The starting design is a 116-residue nanobody, modelled with all three CDR loops against the helices and adjoining loops of a helix-turn-helix domain-containing protein from Azospirillum.

Starting design: QVQLVESGGGLVRTGGSLRLSCAASGSDSIFLFAKWYRQAPGLQREWIATINRVGENKYASSVEGRFTGSRENEETVYLYLNNLEPEDTAVYYCEVSDLVTQKHYWGQGTQVTVSS

Target: MGDSANGRGGKPHGEALADDMLEGAEQIGAFMGLKPRQVYHLQDKLPVFQIGAKLFARKSTIVRWIAEQEGRAAQ

Co-folded model of the target and the binder:
Amino acid sequence: MGDSANGRGGKPHGEALADDMLEGAEQIGAFMGLKPRQVYHLQDKLPVFQIGAKLFARKSTIVRWIAEQEGRAAQ
Amino acid sequence: QVQLVESGGGLVRTGGSLRLSCAASGSDSIFLFAKWYRQAPGLQREWIATINRVGENKYASSVEGRFTGSRENEETVYLYLNNLEPEDTAVYYCEVSDLVTQKHYWGQGTQVTVSS
Repeated sequence: MGDSANGRGGKPHGEALADDMLEGAEQIGAFMGLKPRQVYHLQDKLPVFQIGAKLFARKSTIVRWIAEQEGRAAQ
Repeated sequence: QVQLVESGGGLVRTGGSLRLSCAASGSDSIFLFAKWYRQAPGLQREWIATINRVGENKYASSVEGRFTGSRENEETVYLYLNNLEPEDTAVYYCEVSDLVTQKHYWGQGTQVTVSS
């Protein structure tokens, strides 16, 4: 699993956690171009987590995860 | 199940523009990212662009600033080719990583020919 996962340099800024968080399938879907039902259907394949009945994800985590998938398919 | 078709190639003069498209067919296709490659006659295939679902696109230095990728919808991505030069003549291919099947698919290519 040797993707060049990269601790991207830029550390979270002062607006960090609240602005980075996607709350619910609608926000996650809007960020990724997916419908809310697709987010639920694919949640075991996406970097999302659940607190209570609601899904959450961080924008930065999704971006990093996608880059890792792109690196694994490098050819 | 998933079939990719590139289109939009053609004959264009130097300085011209084209829009290539890569469309997946299949009831459940959802790409995670698409990569564009090209292969000129007698040369090896080269990567030129990667487009992903969140817009974190990347480009080879040979095309950066001239080519732009975008995602149209769940099954279609575009590659806009601007300020074309004869050296851009090649067959252009897309590769898609599909989120649902977790597999990679290739199209059969579309020819771009740039004349002076």

Numbering is sequential along each chain and follows no antibody scheme. In the binder's CDR1, Leu32 and Phe33 lie along the target stretch from Trp65 to Ala73. CDR2 reaches from target Phe31 to Glu70, which forms a salt bridge with binder Lys58, while CDR3 meets target Leu42, Lys45 and Leu46.

All structures and effects here come from computation, and none was measured. Each variant is made from the reference, the best design so far, and compared with it.

## Variant 1

Q: Binder Asn52 touches target Ile66 and hydrogen-bonds to Glu70, while binder Leu99 rests on target Leu42 and Leu46. What follows from mutating asparagine 52 to aspartate and leucine 99 to lysine?

A: Computed binding goes down sharply, and no reliable pose emerges. An acid beside a glutamate and a charge among leucines could each be responsible.

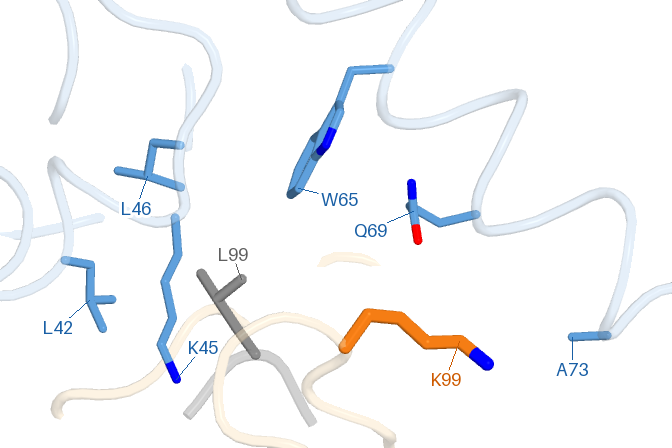
Leucine 99 to lysine near target Leu42 and Leu46, with the old side chain gray, the new one orange and target residues blue. Here and below, any dashes link polar atoms that lie close in one sampled model; some don't hold up in repeat predictions, and the text doesn't count them.

## Variant 2

Q: In CDR2, Arg53 hydrogen-bonds to the backbone of target Met32 and Gly33 and leans on Leu34. How does arginine 53 to tryptophan fare?

A: The variant is predicted to bind far worse and cannot be placed with confidence. The rigid double ring may be too bulky here.

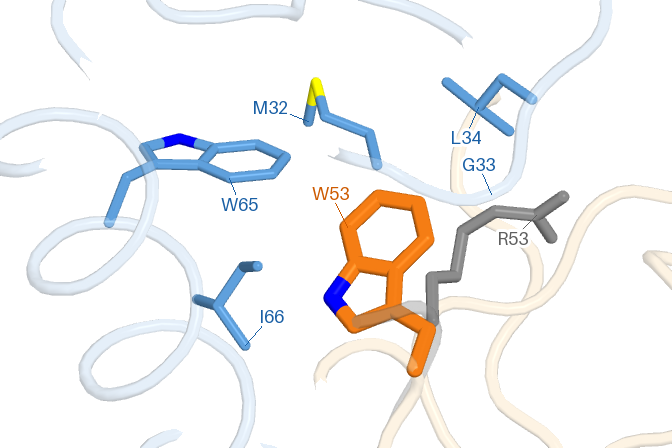
Arginine 53 to tryptophan beside target Met32, Gly33 and Leu34.

## Variant 3

Q: Binder Phe33 lies against target Gln69, Glu70 and Ala73. What does phenylalanine 33 to leucine do?

A: It is predicted to diminish binding greatly, leaving the pose uncertain. Leucine is also hydrophobic, so the ring's broad, flat shape probably matters.

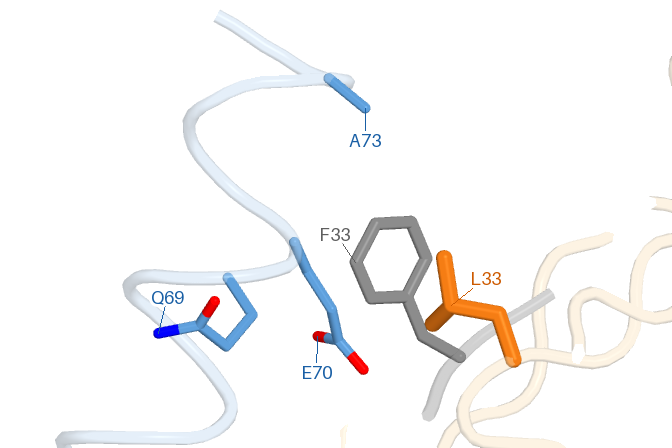
Phenylalanine 33 to leucine, with target Gln69, Glu70 and Ala73.

## Variant 4

Q: Binder Asn52 contacts target Ile66 and Glu70. What is the effect of asparagine 52 to glycine?

A: The mutation is computed to be strongly unfavorable, with no dependable pose. Removing the side chain presumably sacrifices its hydrogen bond and packing, and may loosen CDR2.

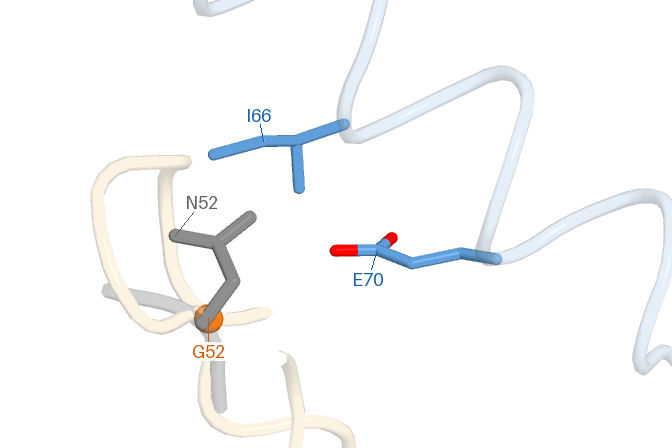
Asparagine 52 to glycine, overlaid on the reference pose near target Ile66 and Glu70.

## Variant 5

Q: Val54 in CDR2 touches target Phe31 and Ile66, and His104 in CDR3 touches target Ala73. What about valine 54 to leucine with histidine 104 to asparagine?

A: The pair is predicted to boost binding and becomes the reference. Leu54 adds target Val63 to its contacts, while Asn104 has no steady partner. Binder Arg53 loses target Leu34, and binder Glu74 loses its hydrogen bond to target Gln38. Fuller hydrophobic packing could explain the gain, though neither mutation is tested alone.

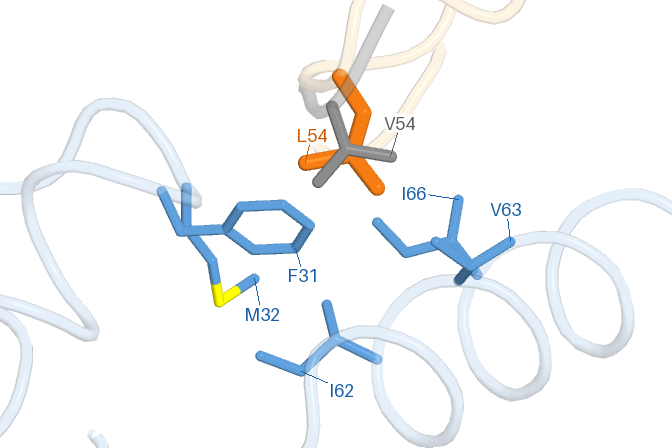
Valine 54 to leucine among target Phe31, Val63 and Ile66.

## Variant 6

Q: Binder Phe33 now meets target Gln69 and Glu70, and binder Arg53 still bonds to the target backbone at Met32 and Gly33. How do phenylalanine 33 to arginine and arginine 53 to leucine fare together?

A: Computed binding goes down steeply, and the pose is unresolved. Given variant 3, losing the ring may be enough to account for this.

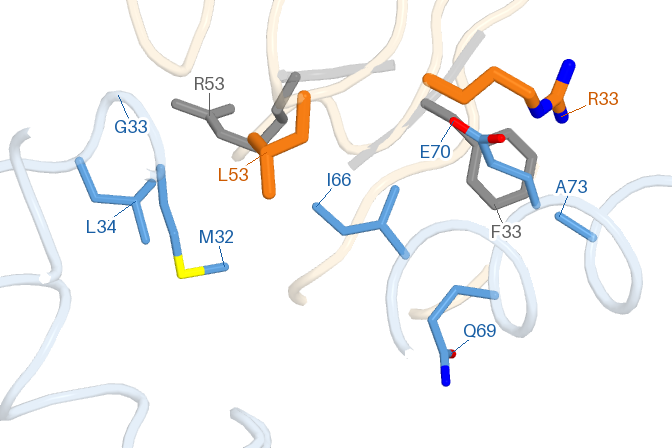
Phenylalanine 33 to arginine and arginine 53 to leucine, with target Met32, Gly33, Gln69 and Glu70.

## Variant 7

Q: Binder Leu54 sits among target Phe31, Val63 and Ile66, and the backbone of Val100 in CDR3 hydrogen-bonds to target Lys45. What comes of leucine 54 to tyrosine with valine 100 to alanine?

A: This variant is predicted to bind much worse and has no trustworthy pose. Tyrosine may be too large and polar for that hydrophobic patch, although the alanine could contribute.

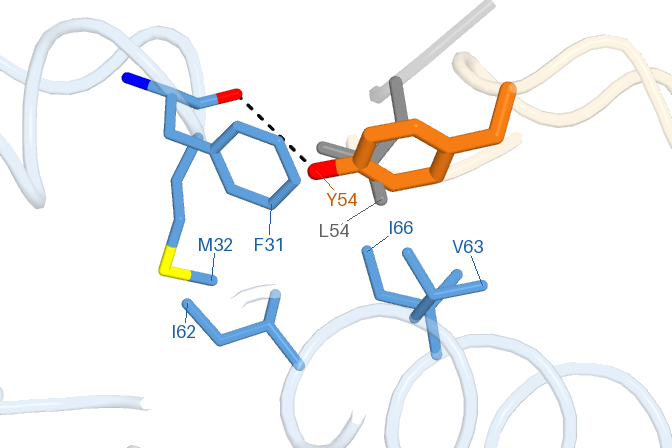
Leucine 54 to tyrosine near target Phe31, Val63 and Ile66.

## Variant 8

Q: In CDR3, Leu99 contacts target Leu42 and Leu46. What happens with leucine 99 to isoleucine?

A: Computed binding is about unchanged, so the reference stays. Ile99 keeps only target Leu46, which suggests some tolerance in shape when the side chain remains hydrophobic.

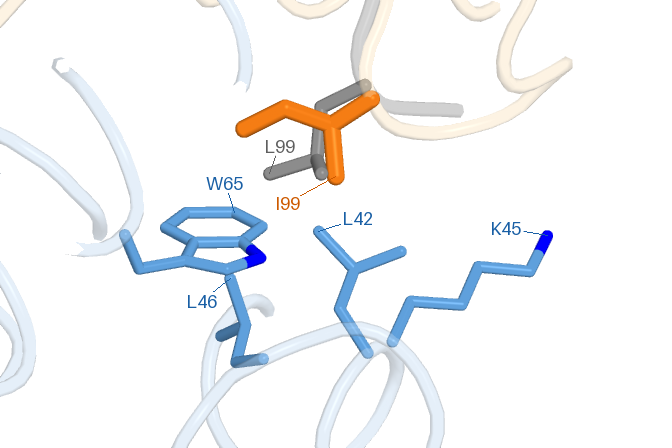
Leucine 99 to isoleucine beside target Leu42 and Leu46.

## Variant 9

Q: Binder Arg53 hydrogen-bonds to target Met32 and Gly33, and binder Val100 to target Lys45. What results from arginine 53 to isoleucine plus valine 100 to proline?

A: Computed binding goes up, and both mutations enter the reference. Ile53 trades the hydrogen bonds for packing against target Met32, which binder Leu54 now also reaches. Pro100 keeps the backbone bond and adds target Leu42. Extra nonpolar contact and a stiffer CDR3 may both help, but their shares cannot be separated.

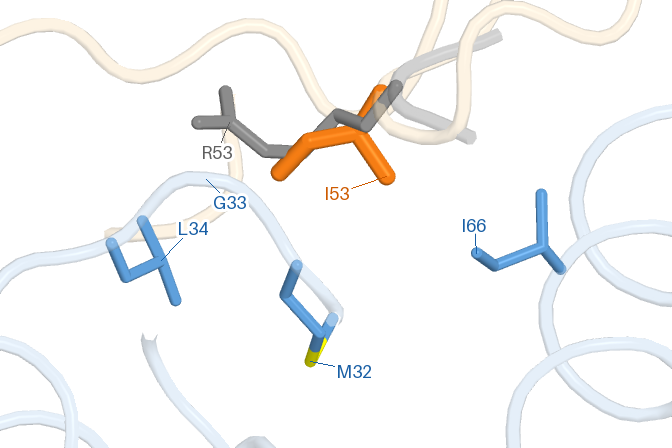
Arginine 53 to isoleucine, with target Met32, Gly33 and Leu34.

## Variant 10

Q: Binder Phe33 covers target Gln69, Glu70 and Ala73, while binder Pro100 engages target Leu42 and Lys45. How does phenylalanine 33 to lysine with proline 100 to asparagine compare?

A: The combination is computed to be highly unfavorable, and no convincing pose is found. Both mutations replace a packing ring with a polar side chain, so either could be costly.

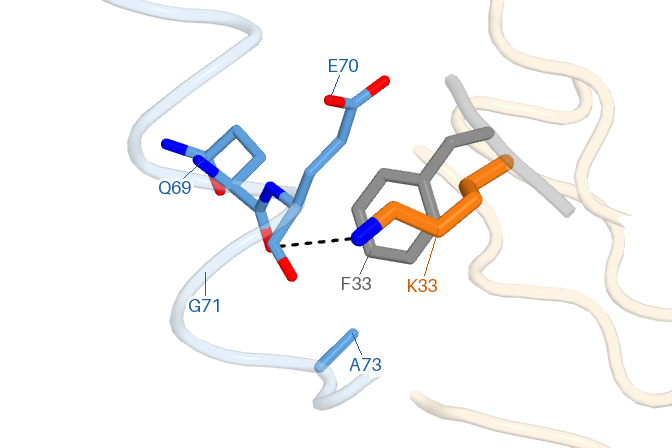
Phenylalanine 33 to lysine near target Gln69, Glu70 and Ala73.

## Variant 11

Q: With binder Phe33 on those same target residues, what does phenylalanine 33 to glutamine do alone?

A: It is predicted to diminish binding severely. Gln33 touches only target Glu70, and binder Lys35 and Thr50 stop packing against that glutamate. The ring therefore seems to support its neighbors' contacts as well as its own.

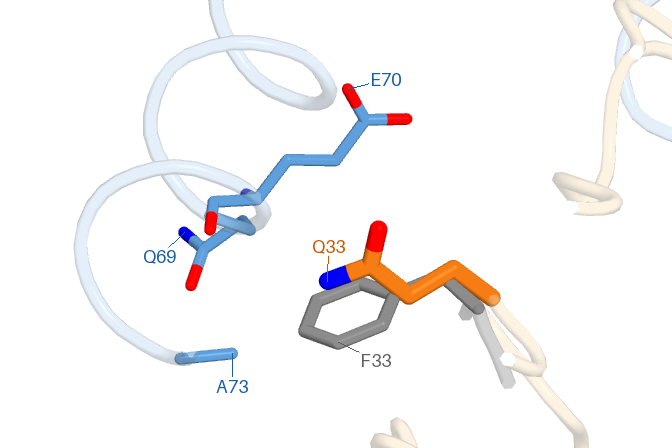
Phenylalanine 33 to glutamine beside target Gln69, Glu70 and Ala73.

## Variant 12

Q: Binder Asn52 meets target Ile66 and Glu70, and binder Pro100 meets target Leu42 and Lys45. What if we mutate asparagine 52 to tyrosine and proline 100 to aspartate?

A: The design is predicted to bind far worse, and its placement is uncertain. Tyrosine may crowd a site suited to a small amide, and aspartate would bring a charge close to target Leu42.

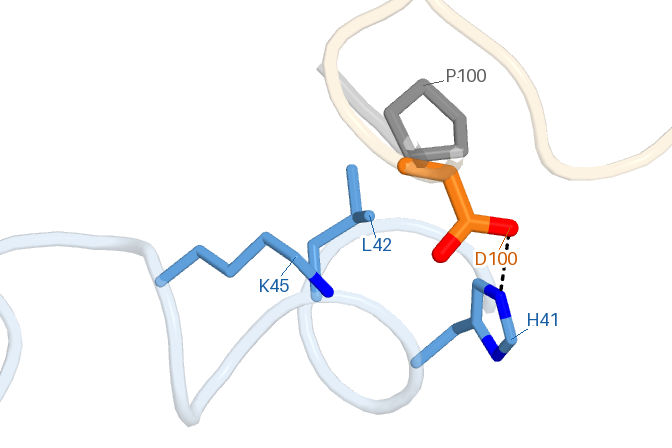
Proline 100 to aspartate, with target His41, Leu42 and Lys45.

## Variant 13

Q: Glu95 in CDR3 only grazes target Ala73. How does glutamate 95 to leucine fare?

A: The mutation is computed to be favorable and joins the reference. Leu95 settles against target Ala73 and Ala74, whose methyl groups likely suit a hydrocarbon better than a carboxylate.

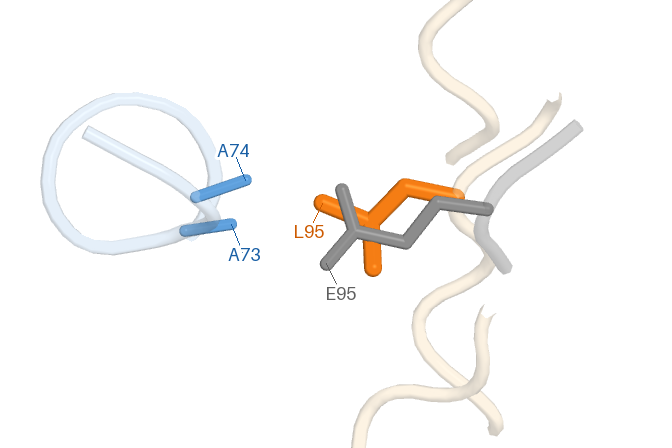
Glutamate 95 to leucine beside target Ala73 and Ala74.

## Variant 14

Q: Glu56 in CDR2 makes only marginal contact with target Val63. What follows from glutamate 56 to tryptophan?

A: The variant is predicted to bind about as well, and the reference is retained. Trp56 rests on target Val63, but binder Leu54 loses target Met32 and Val63. The gain and losses may cancel.

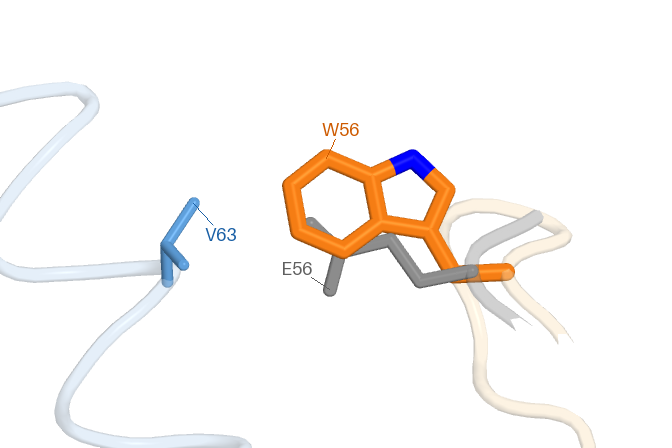
Glutamate 56 to tryptophan near target Val63.

## Variant 15

Q: Binder Leu54 contacts target Phe31, Met32, Val63 and Ile66. What is the effect of leucine 54 to phenylalanine?

A: Computed binding goes down. Phe54 loses target Met32, and other contacts shift: target Ile66 gains binder Ile53 but loses Asn52, binder Ile30 moves from target Leu34 to Gln38, and binder Leu32 leaves target Gln69. The larger ring probably nudges the binder out of its fit.

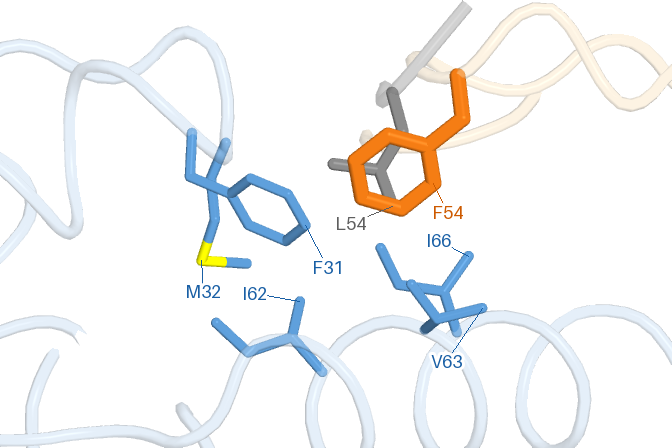
Leucine 54 to phenylalanine among target Phe31, Met32, Val63 and Ile66.

## Variant 16

Q: Binder Phe33 spans target Gln69, Glu70 and Ala73. How does phenylalanine 33 to methionine compare?

A: It is predicted to diminish binding. Met33 holds target Gln69 and Glu70 but misses Ala73, so a long, flexible nonpolar chain appears to replace the ring only in part.

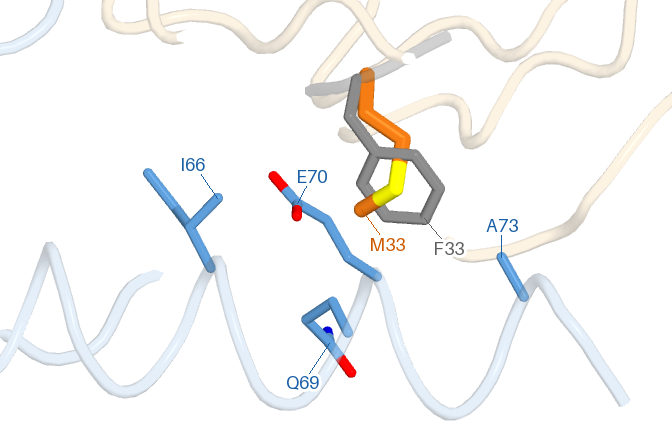
Phenylalanine 33 to methionine, with target Gln69, Glu70 and Ala73.

## What the target wants

The best design is variant 13, which is predicted to bind far better than the start. It carries arginine 53 to isoleucine, valine 54 to leucine, glutamate 95 to leucine, valine 100 to proline and histidine 104 to asparagine.

Final design: QVQLVESGGGLVRTGGSLRLSCAASGSDSIFLFAKWYRQAPGLQREWIATINILGENKYASSVEGRFTGSRENEETVYLYLNNLEPEDTAVYYCLVSDLPTQKNYWGQGTQVTVSS

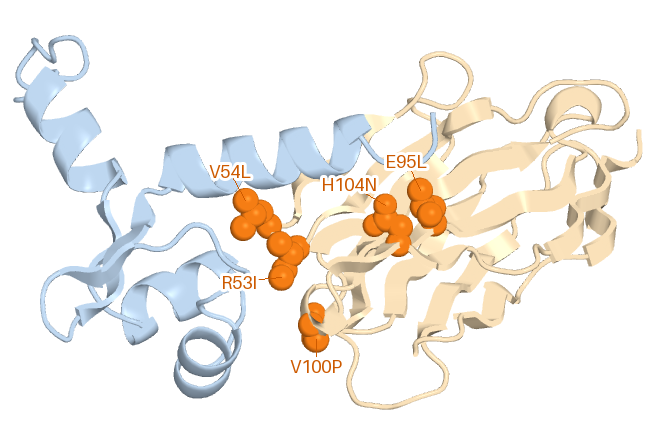
The final complex, with the target pale blue, the binder pale orange and side chains that differ from the start as orange spheres.

The predictions favor preserving the binder residues around target Glu70: the aromatic ring of Phe33 and the small, hydrogen-bonding amide of Asn52. Binder Lys35, Thr50 and Lys58 complete this cluster in the model, though they are never varied.

Around that core, the predictions favor medium-sized nonpolar side chains. Binder Ile53 and Leu54 cover the patch formed by target Phe31, Met32, Val63 and Ile66, and binder Leu95 covers target Ala73 and Ala74. Leucine or isoleucine at binder position 99, followed by Pro100, faces target Leu42, Lys45 and Leu46. Of the retained mutations, only the one at 95 is shown to raise computed binding by itself.

The predictions argue against replacing binder Phe33 or Asn52 and against bulky aromatics at 53 or 54. Charged or polar side chains at 99 and 100 also look risky, although they appear only alongside other suspect mutations.